Designing a nanobody against a ribonuclease P protein

A tyrosine on a helix, near several arginines and a lysine, was the landmark of this site on the ribonuclease P protein component from Chloroflexota. All structures and binding effects described here were predicted, not measured.

Target sequence: MRREQRLRHRKDFAAAYRQGRTQGNQFLVVRVRPNGTGVTRFGFVAGKIVGGAVVRNRVKRQLREAARSIPTAAGLDIVIGARKSSAAVDYRKLRQALAALIKRADAAPPGAGPSNGQEQA

Starting nanobody: QVQLQESGGGLVQAGGSLKLSCTASGLISHSHAMGWFRQIARKKREFVASIIVKFDVANYLDSVKGRFIISRDDAKNTLYLQMNSLKPEDTAVYYCAAKEDVAPYDRAEFYDYWGQGTQVTVSS

Modelled complex:
């Protein structure tokens, strides 16, 4: 993942937690907000509930690779938080979970198609 | 596991102030979020304030913004709620809560640990 695509500053994570549209499933929670630029940036959060340092680093690495492989709209800050159950599933399942949330959070590129039917609350 | 105990509730006249404390048995720095909820008899617990521990982000129920201040002291392992300009509508049992998961901060069902509550009564 390119350096300019990484959310790095605490203030930008804080803004996503304060103002971001939140969508979640059993594995992940995403928080999405416009960032006023042309570049989408990703932040990754894995707390101790996910596991020890080795497990948390593995999950973050998997999510970085998943995020790189999933098309997203430009100009968003996307914070991806790992839930407890994310440690117990393989990469393919995590990527599917992330892709679903990117759609539900309206973070997919124009013309990629919205979620079928109703938005989640 | 985290055990939480509130203190600092009581009776106060409208316009007055109270400061609630919540002492934790586990490290507060290990939580994703801590918060305060309140309950008026038989109703659902209402979100009041939270702090996202890692990023130090405070969020408030709209009706308490500007009047209530959430804070923490990691050295004392204690969460605080400074309540100013109290109104009779603020009368409730106040609960401290903590969560380890990244799920939304303003929904009681996502908080894993709860105190027993402290009564706050605001007289007119």
């Amino acid at each position: 993942m390119r350096r300019e695509q990484r959310l790095r500053h605490r203030k930008d994570f804080a803004a996503a937690y304060r103002q971001g549209r939140t969508q979640g499933n059993q594995f992940l929670v995403v928080r999405v907000r416009p960032n006023g630029t042309g570049v989408t940036r990703f932040g990754f959060v894995a707390g101790k509930i996910v596991g020890g340092a080795v497990v948390r680093n593995r999950v973050k690495r998997q999510l970085r690779e998943a995020a790189r492989s999933i098309p997203t709209a430009a100009g968003l800050d996307i914070v991806i938080g790992a839930r407890k159950s994310s440690a117990a599933v393989d990469y393919r399942k995590l990527r599917q979970a992330l892709a679903a949330l990117i759609k539900r959070a309206d973070a997919a590129p124009p013309g990629a198609g919205p979620s079928n039917g109703q938005e989640q609350a | 596991q985290v055990q939480l105990q509130e203190s600092g509730g009581g009776l106060v006249q409208a316009g007055g102030s109270l400061k609630l404390s919540c002492t934790a048995s586990g490290l507060i720095s290990h939580s994703h979020a801590m918060g305060w909820f309140r309950q008026i008899a038989r109703k659902k617990r209402e979100f009041v304030a939270s702090i996202i521990v890692k990023f130090d982000v405070a969020n408030y129920l709209d009706s308490v913004k500007g009047r209530f201040i959430i804070s923490r002291d990691d050295a004392k392992n204690t969460l605080y709620l400074q309540m100013n300009s109290l109104k009779p509508e603020d009368t409730a049992v106040y609960y401290c809560a903590a969560k380890e998961d990244v799920a939304p901060y303003d929904r009681a069902e996502f908080y894993d640990y709860w105190g027993q509550g402290t009564q706050v009564t605001v007289s007119s």

Numbering is sequential along each chain, without an antibody scheme. Every edit was made in the nanobody, whose binding loops are CDR1, CDR2 and CDR3. Each design was compared with the parent, the best design up to that point.

The first design changed isoleucine 52 to serine and phenylalanine 55 to leucine in CDR2, and valine 102 to leucine in CDR3. With these edits included, it was predicted to fall far short of the parent. Ile52 and Phe55 had rested against that tyrosine, the target's Tyr17, while Val102 had met its Val29 and Gly81. No reliable binding arrangement emerged, and no single edit could be blamed.

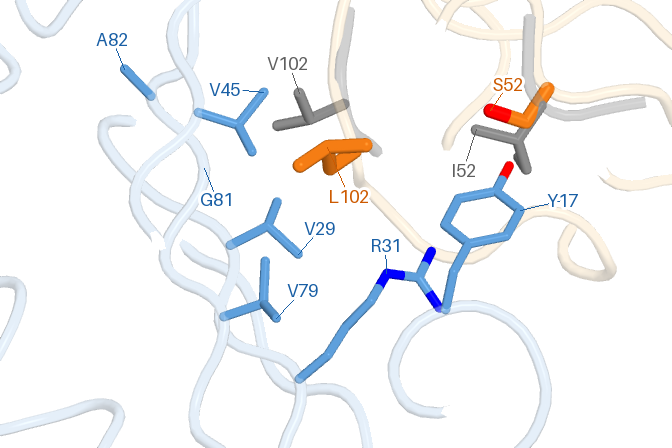
Valine 102 to leucine and isoleucine 52 to serine near the target's Tyr17, Val29 and Gly81, with old side chains gray, new ones orange and target residues blue. Throughout, dashed lines are the polar contacts of just the one model drawn; some don't hold up in repeat predictions, and the text doesn't count them.

Next came isoleucine 52 to valine, whose predicted consequence was better binding. Valine, one carbon smaller, kept the contact with the target's Tyr17, so the contacts did not explain the gain. This design became the parent.

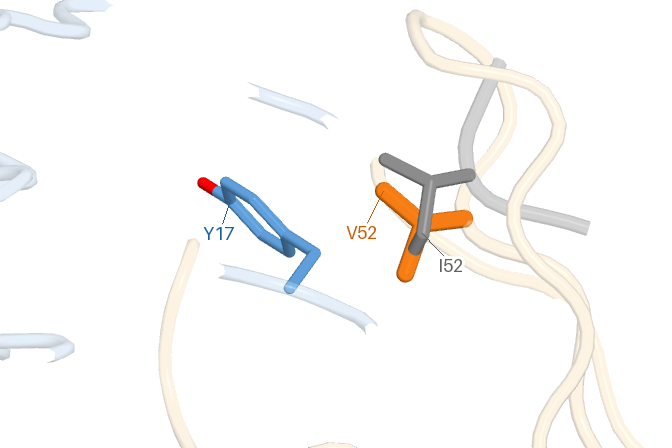
Isoleucine 52 to valine beside the target's Tyr17.

Changing aspartate 101 to glycine in CDR3 appeared to impair predicted binding severely. The aspartate had formed a salt bridge with the target's Arg83, and without it no convincing complex was found. Losing the charge pair probably mattered, although glycine may also have loosened the loop.

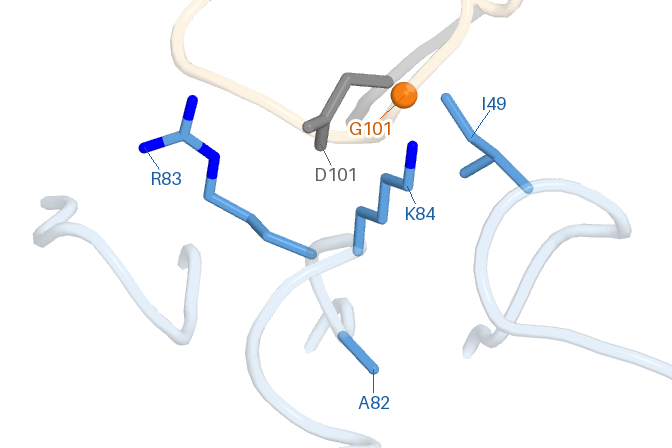
Aspartate 101 to glycine near the target's Ile49 and Arg83.

With valine 102 to phenylalanine, the nanobody was expected to bind far worse than the parent. Val102 had nestled against the target's Val29, Gly81, Ala82 and Arg83, whereas the new design had no dependable placement. A ring may have been too bulky for this patch of strand and loop.

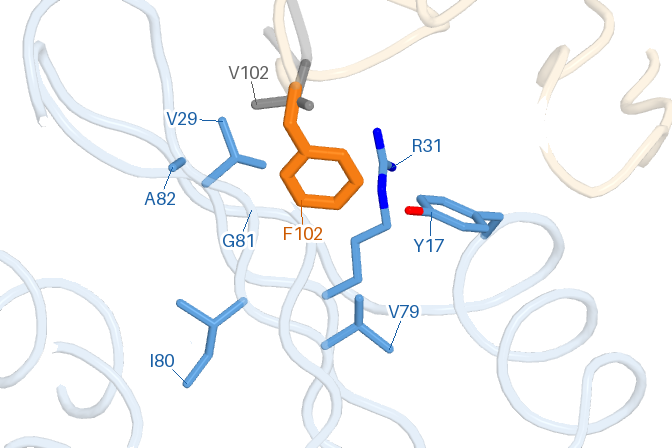
Valine 102 to phenylalanine near the target's Val29, Arg31 and Gly81.

The next design changed serine 29 to aspartate and serine 31 to isoleucine in CDR1, and tyrosine 105 to phenylalanine in CDR3. Predicted binding improved. Asp29 made a new salt bridge with the target's Lys48, and Phe105 settled against Tyr17, which the old side chain had only grazed. Position 31 still lacked a steady contact. The nanobody's His30 also gained contact with Lys48 and its His32 a hydrogen bond to Tyr17, while Val102 lost touch with Arg83. Charge pairing and ring packing were both plausible contributors, and all three edits were carried forward.

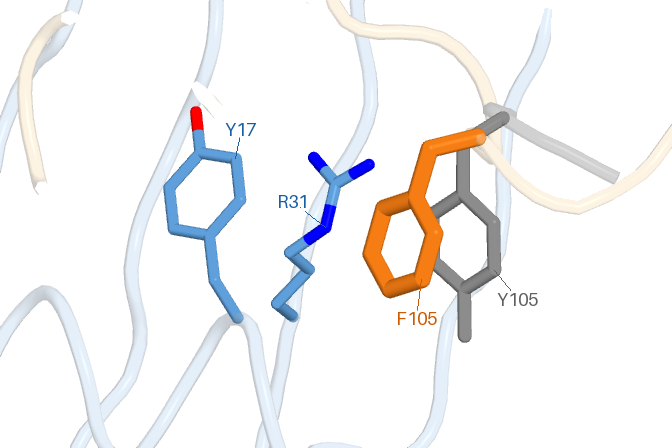
Tyrosine 105 to phenylalanine beside the target's Tyr17 and Arg31.

Lysine 54 to histidine with valine 57 to isoleucine, both in CDR2, appeared to weaken modelled binding greatly. Lys54 had made a backbone hydrogen bond to the target's Arg10, and Val57 had lain against its Ala14, Tyr17 and Arg18. The edited nanobody could not be placed confidently, and either edit might have been responsible.

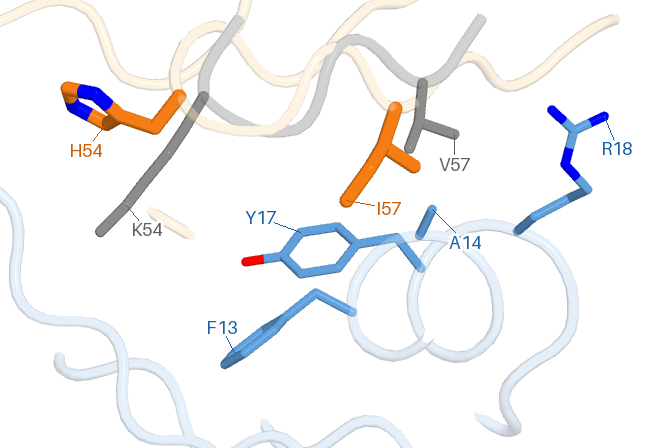
Valine 57 to isoleucine and lysine 54 to histidine near the target's Ala14, Tyr17 and Arg18.

With proline 104 to leucine in CDR3, the design was predicted to track the parent closely. Proline had made no steady contact, and leucine only brushed the target's Thr22, suggesting a peripheral position. The parent was retained.

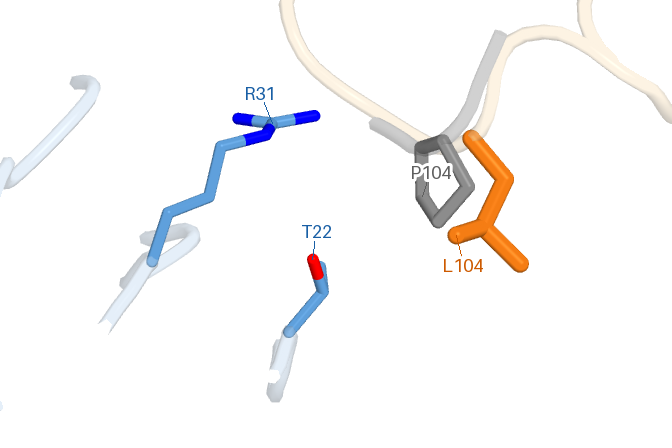
Proline 104 to leucine near the target's Thr22 and Arg31.

For valine 52 to isoleucine with valine 102 to tryptophan, the computed consequence was much worse binding. The valines had contacted the target's Tyr17 and its Val29 and Gly81, respectively, and their replacements yielded no trustworthy complex. Because the starting nanobody had accommodated Ile52, the large tryptophan was the likelier cause.

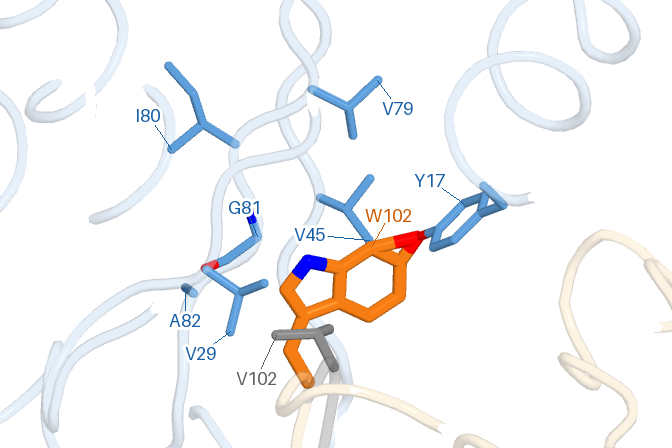
Valine 102 to tryptophan near the target's Tyr17, Val29 and Gly81.

Histidine 32 to tyrosine in CDR1, with aspartate 56 to lysine in CDR2, appeared to impair predicted binding sharply. Tyr32 kept the hydrogen bond to the target's Tyr17 and also reached Val45. Asp56 had skimmed the target's Arg10, but lysine found no steady partner. Although Val102 gained contact with Ala82 and Arg83, Asp29 lost its salt bridge and Phe55 its contact with Ala14. Reversing a charge near an arginine may have hurt, but that edit was not isolated.

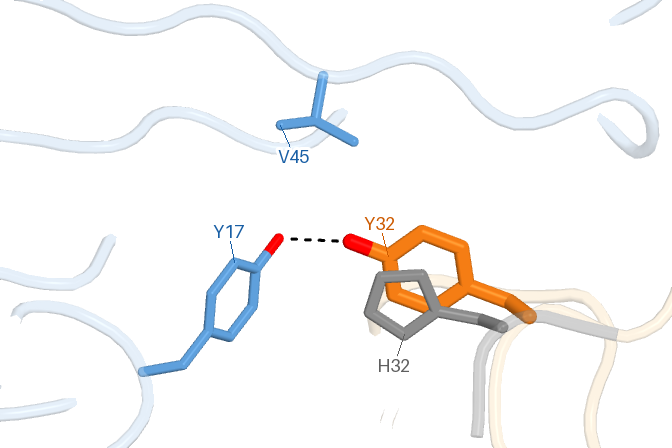
Histidine 32 to tyrosine beside the target's Tyr17 and Val45.

With phenylalanine 55 to alanine, asparagine 59 to histidine in CDR2 and proline 104 to asparagine, the design was expected to trail the parent badly. Phe55 had covered the target's Phe13, Ala14, Tyr17 and Val45, whereas alanine held on to nothing. The nanobody docked differently, with His59 against the target's Pro109 and Asn104 hydrogen bonding to its Gln5 and Thr40. Removing the ring may have cost the original arrangement its anchor.

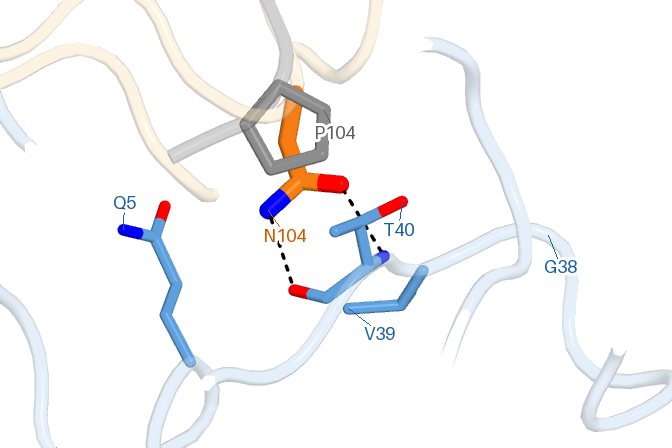
Proline 104 to asparagine near the target's Gln5, Val39 and Thr40, with the old nanobody laid onto the new pose.

Phenylalanine 55 to leucine, valine 57 to leucine and, in CDR3, glutamate 100 to aspartate together made predicted binding much worse. Position 55 lost the target's Ala14 and Val45, position 57 lost Arg18, and Lys54 gave up its backbone bond to Arg10. Asp100 still touched the target's Ile49. The leucines seemed to fit this surface less completely, despite being hydrophobic.

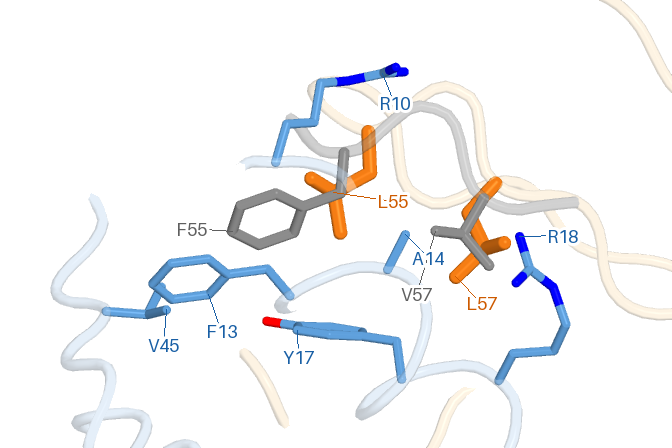
Phenylalanine 55 to leucine and valine 57 to leucine near the target's Phe13, Ala14, Tyr17 and Arg18.

Histidine 32 to phenylalanine with glutamate 100 to methionine appeared to leave computed binding about the same. Phe32 stayed against the target's Tyr17, losing the hydrogen bond but reaching Val45, and Met100 kept the contact with Ile49. Neither that bond nor the glutamate's charge seemed essential, but the edits were not kept.

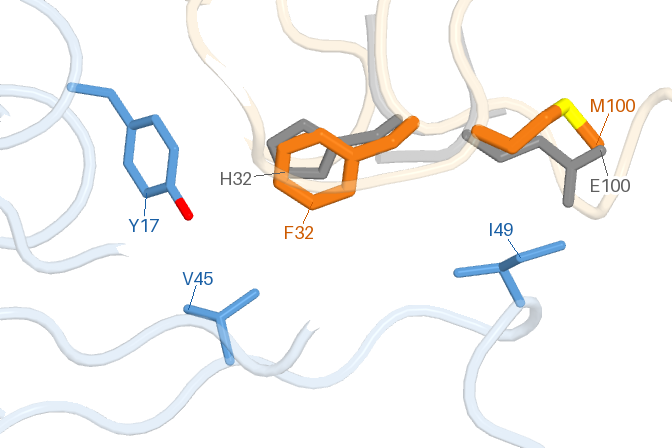
Histidine 32 to phenylalanine and glutamate 100 to methionine near the target's Tyr17, Val45 and Ile49.

With histidine 32 to arginine, phenylalanine 55 to tyrosine and glutamate 100 to tyrosine, the design was predicted to bind far less well. Arg32 only grazed the target's Tyr17 and residues around Val45. Tyr55 lost Val45 and the backbone bond to Arg10, although it lay against that arginine, and Tyr100 still met Ile49. Trading a ring for a positive side chain at position 32 may have suited this basic site poorly.

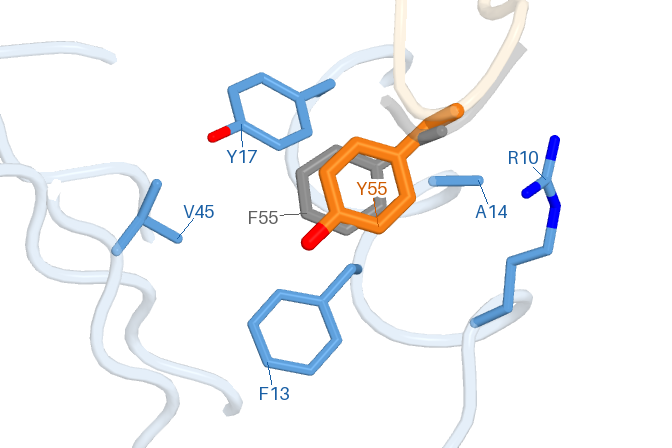
Phenylalanine 55 to tyrosine near the target's Arg10, Phe13 and Tyr17.

Valine 102 to phenylalanine was then tried on the current parent, and predicted binding worsened greatly. The ring added contacts with the target's Tyr17 and Val45, but the backbone bond to Arg31 disappeared. The nanobody's Asp29, His32 and Phe55 each lost an interaction too, suggesting that the extra bulk disturbed the wider interface.

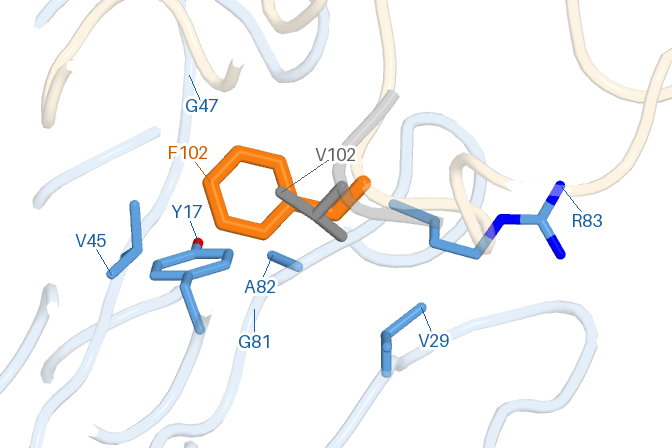
Valine 102 to phenylalanine among the target's Tyr17, Val29, Val45 and Gly81.

Phenylalanine 55 to tyrosine alone appeared to have little effect on predicted binding. The ring kept the target's Phe13, Ala14 and Tyr17 and traded Val45 for Arg10, preserving the backbone bond, while Asp29 lost its packing against Lys48. This suggested that the earlier setback involving Tyr55 depended on the accompanying edits. The parent stayed.

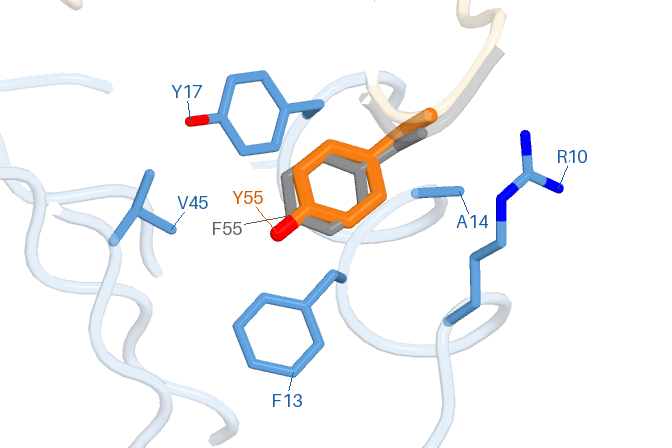
Phenylalanine 55 to tyrosine beside the target's Arg10, Phe13, Ala14 and Tyr17.

With asparagine 59 to lysine and, in CDR3, alanine 103 to serine, the design was expected to outbind the parent. Lys59 brushed the target's Tyr17 and Arg18, where asparagine had made no steady contact, and Ser103 skimmed Val29 and Arg31 as alanine had. These faint contacts did not explain the gain. Both edits were carried forward.

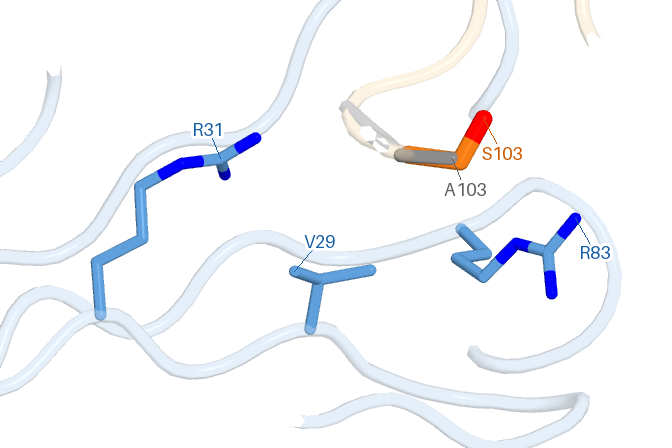
Alanine 103 to serine near the target's Val29 and Arg31.

Proline 104 to leucine was repeated on this parent, and modelled binding held about level. Proline had grazed the target's Thr22 and Arg31, and leucine grazed only Thr22. The nanobody's Phe105 gained contact with Arg31, while Phe55 lost its backbone bond to Arg10. The edit was not kept.

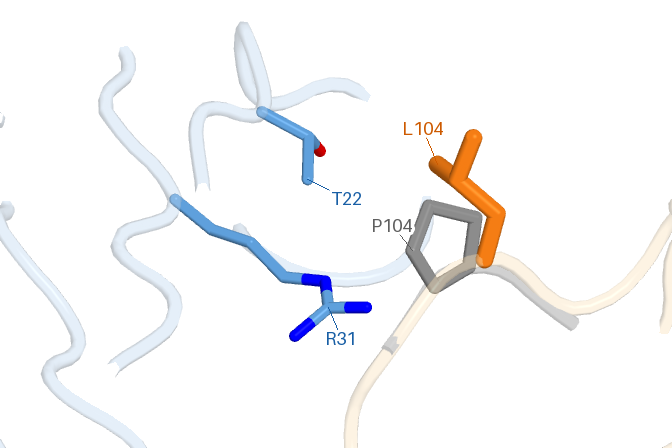
Proline 104 to leucine beside the target's Thr22 and Arg31.

The best design overall thus carried Asp29, Ile31, Val52, Lys59, Ser103 and Phe105. It had a confidently modelled interface and was predicted to bind far better than the starting nanobody.

Final nanobody: QVQLQESGGGLVQAGGSLKLSCTASGLIDHIHAMGWFRQIARKKREFVASIVVKFDVAKYLDSVKGRFIISRDDAKNTLYLQMNSLKPEDTAVYYCAAKEDVSPFDRAEFYDYWGQGTQVTVSS

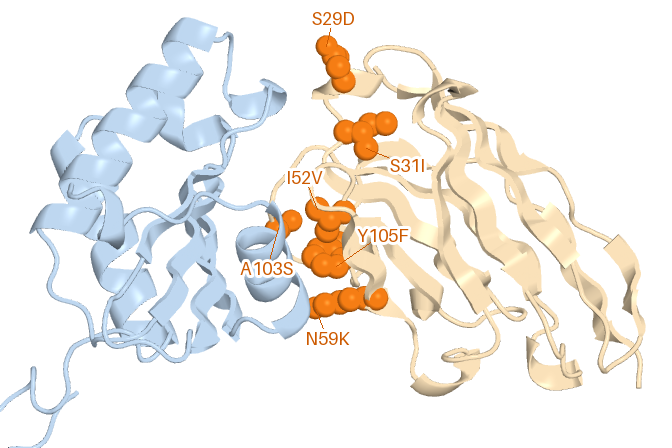
The final complex, with the target pale blue, the nanobody pale orange and side chains that differ from the start as orange spheres.

For this target, the predictions favored surrounding Tyr17 with the nanobody's His32, Val52, Phe55, Val57 and Phe105. Position 55 did best with phenylalanine or tyrosine, while position 102 called for a compact valine against the target's Val29 and Gly81. Aspartates at 29 and 101 suited the target's Lys48 and Arg83. Positions 100 and 104 tolerated methionine and leucine, respectively. The predictions argued against a bulky ring at 102 and glycine at 101. Less certainly, since these came with other edits, they disfavored losing the ring at 55, enlarging Val57 and adding positive charge at 32 or 56.